Side-chain changes in a minibinder against UPF0102 protein AUJ75_00575

A phenylalanine on a target helix, set among arginines and lysines and close to an open β-strand edge, marks the binding site on the bacterial UPF0102 protein AUJ75_00575. All structures here are computed, and every gain, loss or tie is an estimate rather than a measurement.

Target sequence: MHNTGKGRFGEAVAVRFLKKRGYSILNKNYRCRFGEMDIIAREGATLCFIEVKFRYDTRYGLPEESITPKKIFRLYKIADYYLSYNGLADISCRFDVVSIMKNEKGLLDIKVIKEAF

Starting 73-residue minibinder: MLVTVTQTITNKNTGEEAKITIKVKKPDKEPIFSDSILLKAIDAGFDELVKKGWLKEKKIKSYRLEFDVEEEQ

This is the structural model for those sequences.
């Protein structure tokens, strides 16, 4: 699936941020039968599964989209599939969120939540 | 063509600010607030966060980046 330019921008920002923090990016837009994981990266010995949330704040507050319990369960299944497929065992894992909001005036708010779920 | 990007970065956890200015080559006919220009400016801004030590260890980290872009004549 080809994302809009908005989705690609948010992912590009997140990747740049993670690299500057010393993450090693392993996959972008990883897909399997359970869905898509935005970024898979390693921070030291920890394998991180990372969801990127990107919004334009064009007016007074489109509601921030929450990650639903159904989405969280699906992300766990994707992570399990990735670990199994790559033969990874006994590895520390974590789920992180990068939240990005951009407006038309050139303002960018970035929020990074480690171990978000 | 070169554009000058001035970036004000706010660490929203502490209220501290930093300012950085870079010059970026703009492709002809692209807007000055294009994604490509902003991404290059963002790289420089993130380098500044590293230098300030603002990326250390809090579970939640929040930043505001504000961009002012001017074309050179």
């Amino acid at each position: 699936m080809h994302n809009t330019g908005k989705g690609r921008f948010g992912e590009a920002v997140a990747v740049r941020f993670l690299k500057k923090r010393g993450y090693s990016i392993l996959n972008k837009n990883y897909r399997c039968r359970f869905g898509e994981m935005d970024i898979i990266a390693r921070e030291g010995a920890t394998l991180c599964f990372i969801e990127v949330k990107f919004r334009y704040d064009t007016r007074y507050g489109l509601p921030e989209e929450s990650i639903t319990p159904k989405k969280i369960f699906r992300l766990y299944k994707i992570a399990d599939y990735y670990l199994s497929y790559n033969g990874l065992a006994d590895i520390s894992c974590r789920f992180d969120v990068v939240s990005i909001m951009k407006n038309e005036k050139g303002l960018l708010d970035i929020k990074v939540i480690k171990e978000a779920f | 063509m070169l554009v000058t990007v001035t970036q004000t970065i706010t660490n929203k956890n502490t209220g501290e600010e930093a300012k950085i200015t870079i010059k970026v080559k703009k492709p002809d006919k692209e807007p000055i607030f294009s994604d490509s220009i902003l991404l290059k400016a963002i790289d420089a801004g993130f380098d500044e966060l590293v230098k300030k030590g603002w990326l250390k260890e809090k579970k939640i980290k929040s930043y505001r980046l504000e961009f002012d872009v001017e074309e050179e004549q």

The binder lays its helix against the target helix bearing Phe17, and its third strand pairs with the target backbone from Gly106 to Lys114. Each step alters the template, meaning the best design so far, and is compared with it.

Step 1 makes Phe46Leu, Lys59Arg and Arg64Lys. Helix residue Phe46 touches target Val13, Arg16, Phe17, Lys20 and Ile110, loop residue Lys59 bonds to the backbone of target Lys114, and strand residue Arg64 forms a salt bridge with target Asp109. The variant underperforms in silico. Leu46 misses Val13 and Ile110, and both the backbone bond and the bridge disappear, so these conservative changes may loosen several anchors at once.

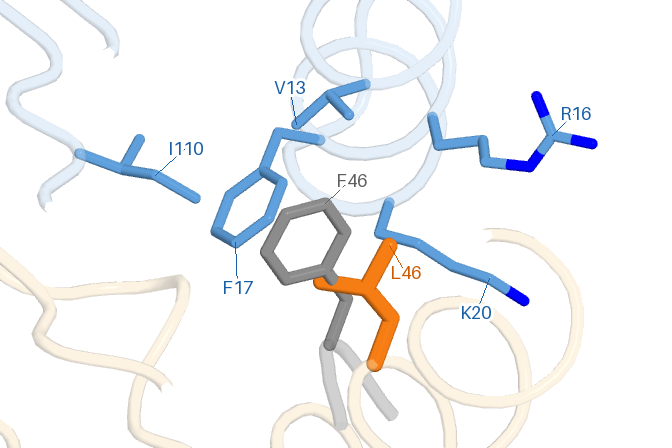
Phe46Leu is shown with target Val13, Arg16, Phe17, Lys20 and Ile110, with the old side chain gray, the new one orange and target residues blue. Each close-up shows one of several predicted models, with close polar atoms joined by dashes; the text follows the consensus of the predictions, so the two can differ.

Step 2 combines Arg64Glu and Glu66Arg, at strand positions that both touch target Leu107. This exchange of charges underperforms. Glu64 keeps that contact but cannot bridge to target Asp109, and Arg66 only grazes the target, suggesting that the positive charge is useful specifically at position 64.

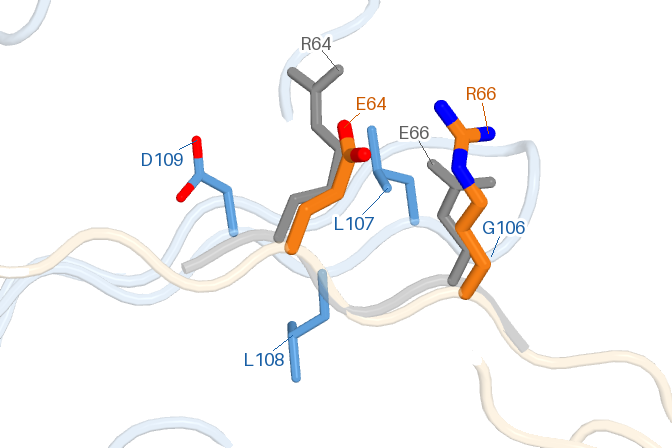
Arg64Glu and Glu66Arg are shown beside target Gly106 to Asp109.

Step 3 introduces Lys12Tyr, Ile60Val and Tyr63Trp. Loop residue Lys12 bridges to target Asp109, while on the strand Ile60 meets target Lys111 and Ile113, and Tyr63 meets target Phe17. The result falls short of the template. Trp63 adds side-chain contact with target Ile110 and Val112, but this apparently does not offset the lost bridge and the failure of Val60 to reach Ile113.

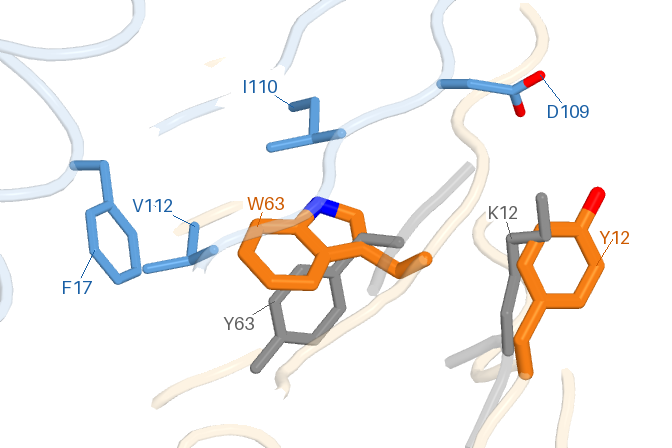
Tyr63Trp and Lys12Tyr are shown with target Phe17, Asp109, Ile110 and Val112.

Step 4 applies Lys12Glu and Asp43Gln to residues that bridge to target Asp109 and Arg16, respectively, the latter from the binder helix. The design underperforms by a wide margin, and no reliable complex is predicted. Losing both ion pairs while placing an acid near Asp109 is a plausible cause.

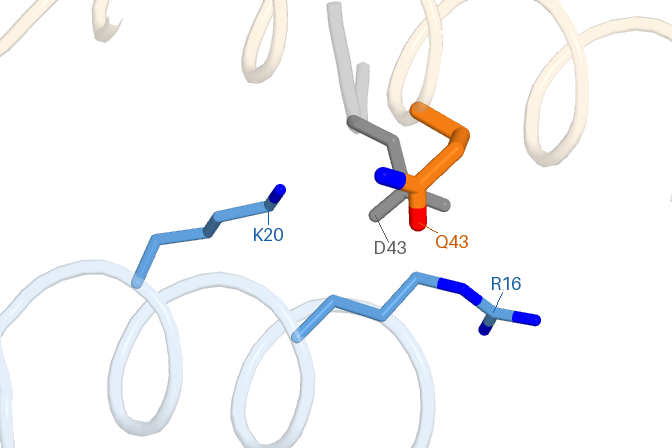
Asp43Gln is shown with target Arg16 and Lys20.

Step 5 pairs Asp35Gly with Ile60Tyr. Helix residue Asp35 touches target Phe9 and bridges to target Lys102, and Ile60 spans target Lys111 and Ile113. The variant underperforms heavily. Gly35 loses the bridge and most contact with Phe9, and Tyr60 retains only Ile113, so both ends of the interface probably weaken.

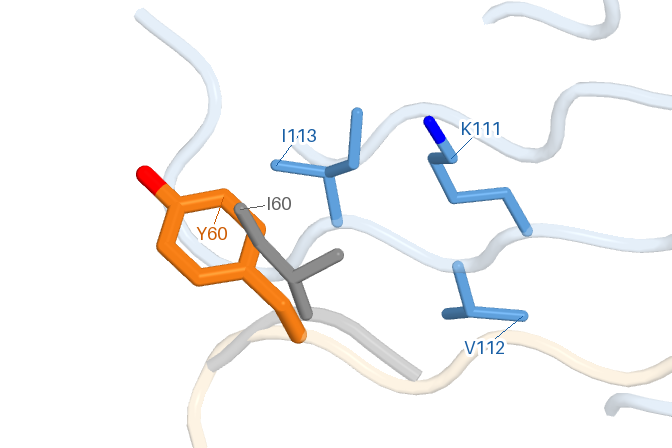
Ile60Tyr is shown with target Lys111, Val112 and Ile113.

Step 6 makes Phe46Glu, Asp47Ser and Glu66Pro. Phe46 sits between the target's helix and strand, its neighbor Asp47 bridges to target Lys20, and Glu66 touches target Leu107. In silico, the combination greatly underperforms, and its placement is uncertain. A charge replaces a central ring, an ion pair is removed and proline enters the pairing strand, any of which could contribute.

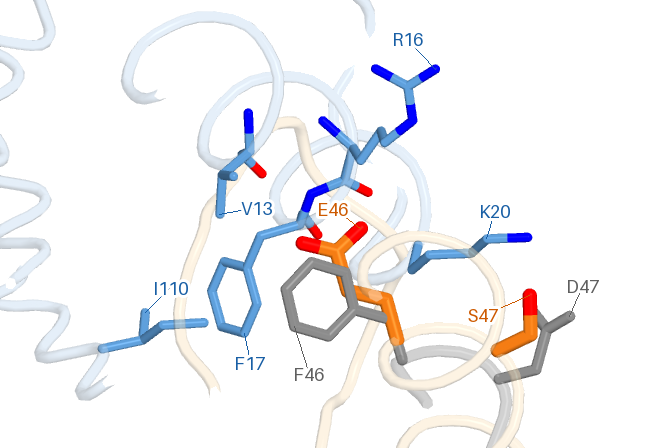
Phe46Glu and Asp47Ser are overlaid on the template's pose, with target Val13, Arg16, Phe17, Lys20 and Ile110.

Step 7 combines Leu39Ala with Arg64Gln. Helix residue Leu39 rests against target Phe9, Ala12 and Arg16, and Arg64 pairs with target Asp109. This variant also falls far behind, without a dependable binding mode. Alanine is probably too short to fill the space between the helices, and glutamine lacks the charge for a bridge.

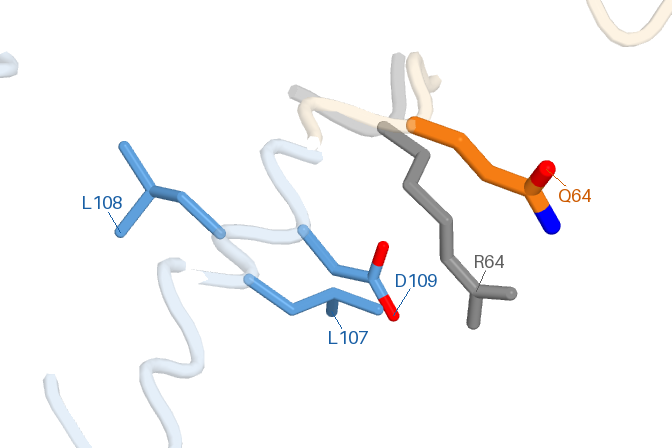
Arg64Gln is overlaid on the template's pose, with target Leu107, Leu108 and Asp109.

Step 8 introduces Phe33Leu and Tyr63Phe. Loop residue Phe33 touches target Gly106, while Tyr63 meets target Phe17 and bonds to the backbone of target Ile110. The pair outperforms the starting design in silico and becomes the template. Phe63 keeps both interactions, Leu33 only brushes the target, and a few contacts elsewhere are lost, so the contacts do not explain the gain. Removing a hydroxyl may suit the nonpolar surroundings of Phe17.

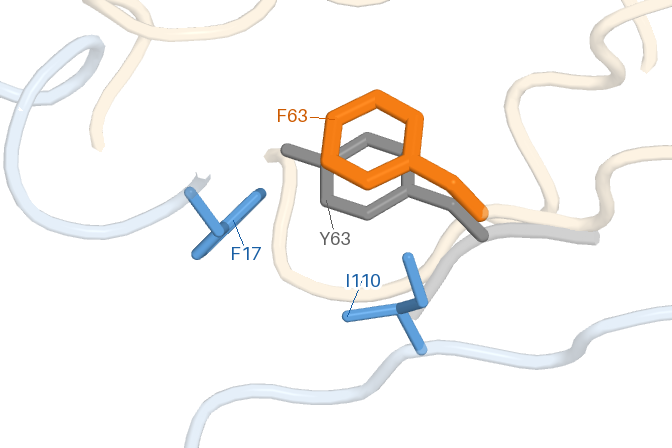
Tyr63Phe is shown with target Phe17 and Ile110.

Step 9 applies Ile42Gln, Ile60Lys and Lys61Pro. Helix residue Ile42 touches target Leu108, Ile60 now has a backbone-mediated hydrogen bond to target Arg21, and Lys61 pairs with the backbone of target Val112. The variant underperforms severely and yields no trustworthy complex. Proline has no amide hydrogen for strand pairing, and the other changes make nonpolar positions polar, both likely liabilities.

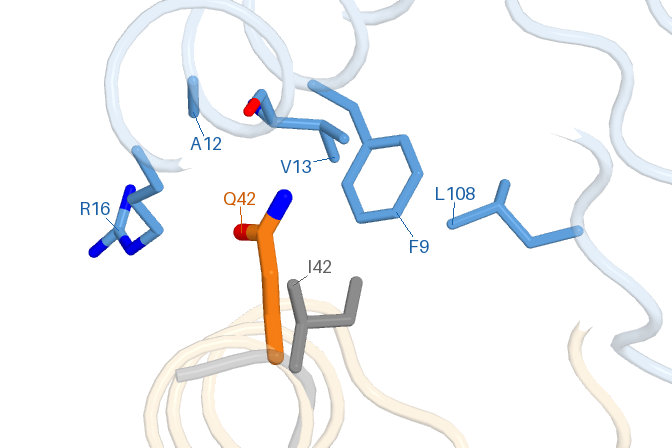
Ile42Gln is overlaid on the template's pose, with target Phe9, Ala12, Val13, Arg16 and Leu108.

Step 10 makes Leu38Ala and Glu66Phe, where helix residue Leu38 touches target Phe9 and Glu66 touches target Leu107. The template outperforms this variant. Both contacts persist and Phe66 adds target Gly106, although binder Leu65 loses target Ile110. The cause is unclear, but alanine may cover Phe9 less well.

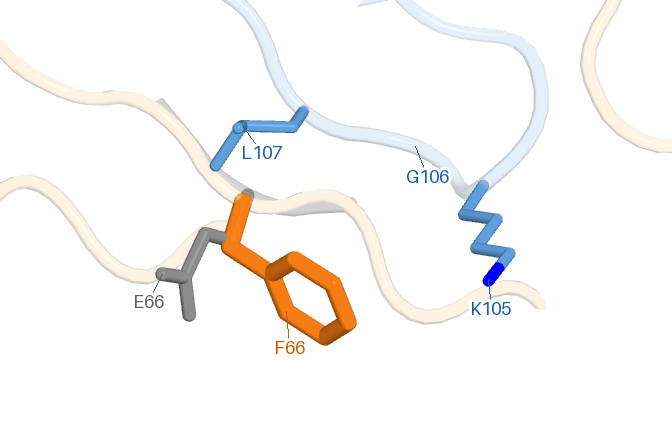
Glu66Phe is shown with target Lys105, Gly106 and Leu107.

Step 11 combines Phe46Glu, Glu57Tyr and Phe63Leu. Both phenylalanines contact target Phe17, and loop residue Glu57 lies just within reach of target Arg21. The design underperforms. Glu46 gains a bridge to Arg21 but abandons target Arg16, Phe17 and Ile110. Leu63 still meets Phe17, and Tyr57 makes no consistent contact. The new ion pair seems a poor trade for nonpolar packing.

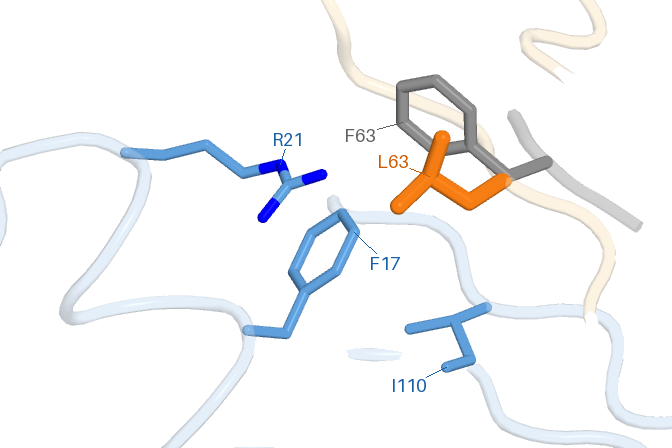
Phe63Leu is shown with target Phe17, Arg21 and Ile110.

Step 12 introduces Arg64Tyr and Glu66Asp, replacing the residues that flank target Leu107, one of which also bridges to target Asp109. A large drop follows, and the binder cannot be placed reliably. Tyrosine cannot supply the ion pair, and aspartate's low strand propensity may add to the cost.

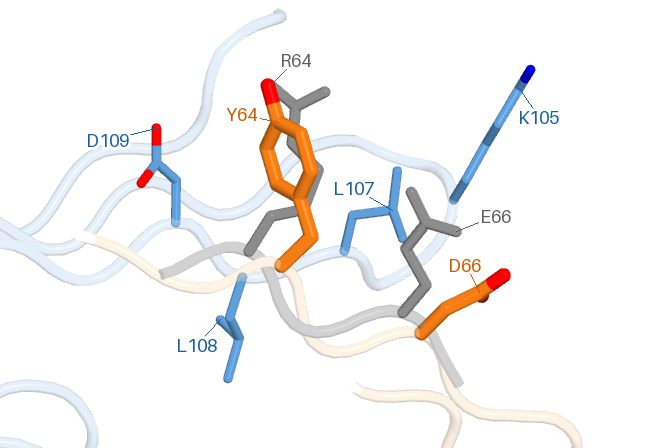
Arg64Tyr and Glu66Asp are shown with target Lys105, Leu107, Leu108 and Asp109.

Step 13 applies Ile42Leu, Phe63Ile and Arg64Leu, whose original side chains meet target Leu108, Phe17 and Asp109, respectively. The set underperforms in silico. Leu42 adds target Val13 and Ile63 adds packing against target Ile110, while Leu64 touches Asp109 without balancing its charge. Extra nonpolar contact apparently cannot replace the bridge and the aromatic ring.

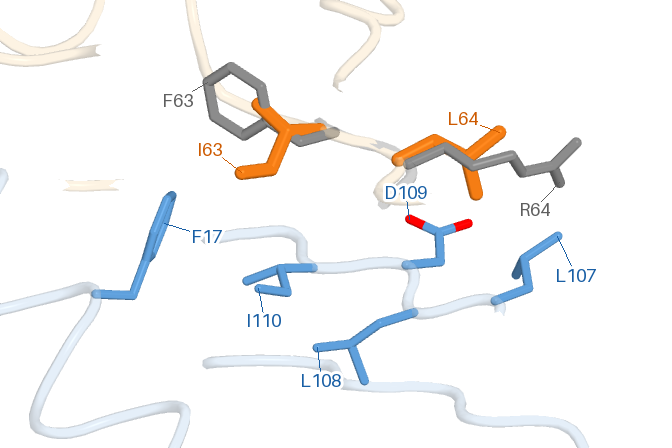
Phe63Ile and Arg64Leu are shown with target Phe17 and Leu107 to Ile110.

Step 14 pairs Leu55Ile with Arg64Glu. Loop residue Leu55 touches target Phe17 and Lys20 and has a backbone-mediated hydrogen bond to target Arg21, while Arg64 bridges to target Asp109. The variant greatly underperforms, leaving the complex in doubt. Glu64 probably repels Asp109. Since the drop exceeds that in step 2, isoleucine's branching may also fit the loop poorly.

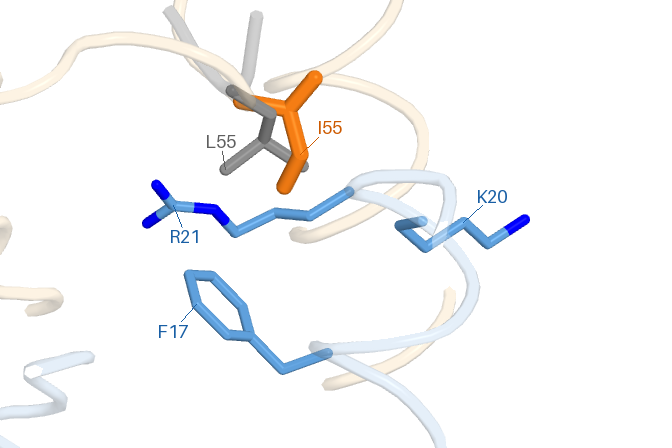
Leu55Ile is shown with target Phe17, Lys20 and Arg21.

Step 15 makes Ala41Gly, Leu49Met and Ser62Ala. Helix residues Ala41 and Leu49 have no persistent target contact, and strand residue Ser62 touches target Lys111. This design outperforms the template and replaces it. Met49 reaches target Phe17, Ala62 keeps Lys111, Gly41 stays clear of the target, and binder Leu38 gains target Lys102. Methionine's reach may improve coverage of Phe17, though its effect is not isolated.

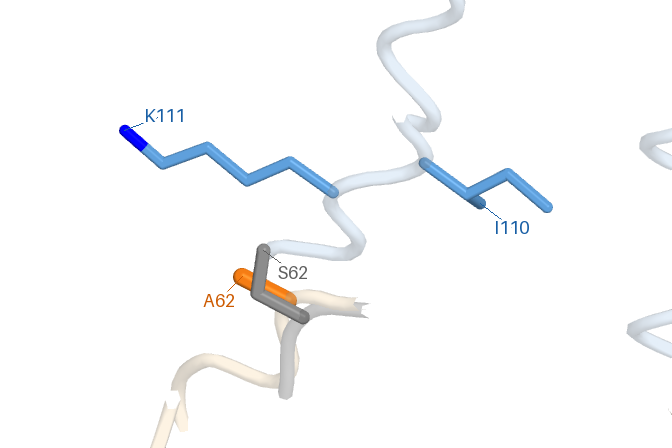
Ser62Ala is shown with target Ile110 and Lys111.

Step 16 introduces Lys61Leu and Glu70Lys on the strand. Lys61 bonds to the backbone of target Val112 and, in the starting design, lies near the like charge of target Arg21. Glu70 makes no regular contact. In silico the pair outperforms the template, and both changes are carried forward. Leu61 keeps the backbone bond and nestles against target Phe17 and Arg21, while Lys70 remains off the interface. Binder Glu57 gains a bridge to target Lys114, though it also nears target Glu43. Trading a positive charge for nonpolar contact beside Arg21 is the likeliest benefit.

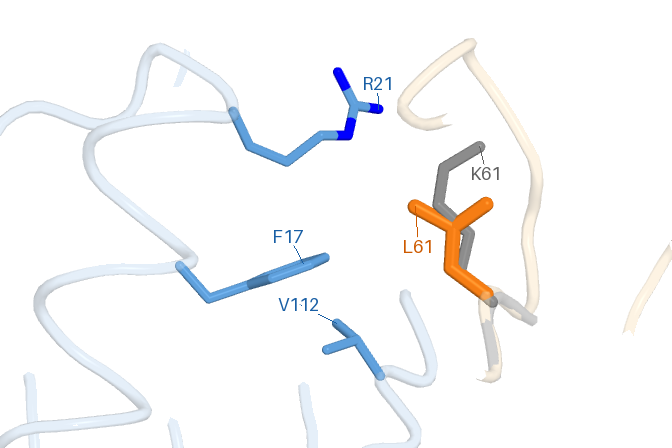
Lys61Leu is shown with target Phe17, Arg21 and Val112.

Step 17 applies Asp28Glu and Lys58Ala in loops. Asp28 has no lasting target contact, and Lys58 skims target Arg21 and Lys114. The variant roughly matches the template, and neither change is kept. Glu28 remains uninvolved and Ala58 gains a backbone-mediated hydrogen bond to Arg21, suggesting that these side chains contribute little.

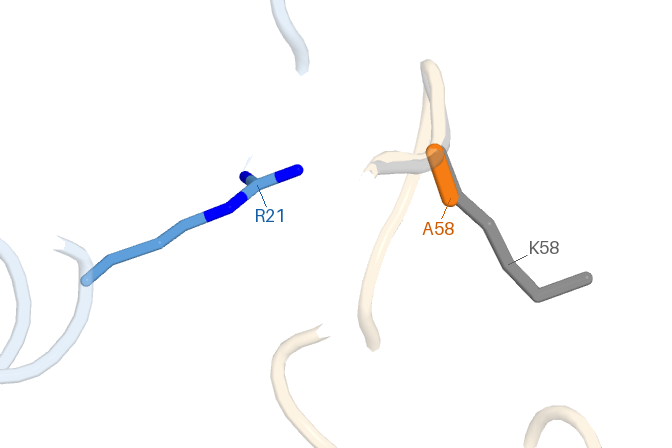
Lys58Ala is shown with target Arg21.

The best design overall comes from step 16 and carries Phe33Leu, Ala41Gly, Leu49Met, Lys61Leu, Ser62Ala, Tyr63Phe and Glu70Lys. It greatly outperforms the starting design in silico, and its interface is predicted with confidence.

Final sequence: MLVTVTQTITNKNTGEEAKITIKVKKPDKEPILSDSILLKGIDAGFDEMVKKGWLKEKKILAFRLEFDVKEEQ

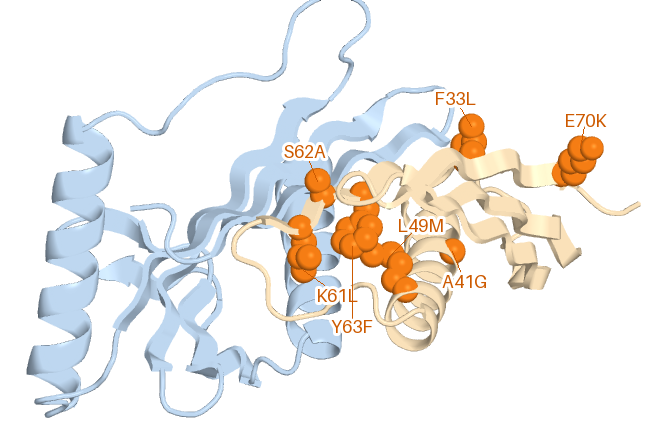
The final complex is shown with the target pale blue, the binder pale orange and side chains that differ from the start as orange spheres.

Because every step combines changes, preferences at single positions remain inferences. The predictions favor nonpolar coverage of target Phe17 by binder Phe46, Leu55, Leu61 and Phe63, possibly helped by Met49. They also favor binder Leu38, Leu39 and Ile42 against target Phe9, and an unbroken strand pairing along the target edge, with binder Ile60 over target Lys111 and Ile113. Around this core, they favor acids at binder positions 35, 43 and 47 facing target Lys102, Arg16 and Lys20, and binder Lys12 and Arg64 facing target Asp109. Every variant that replaces Arg64 underperforms, even the one with lysine. The predictions argue against proline in the pairing strand, smaller or polar side chains in the core, and added bulk that comes at the price of a salt bridge.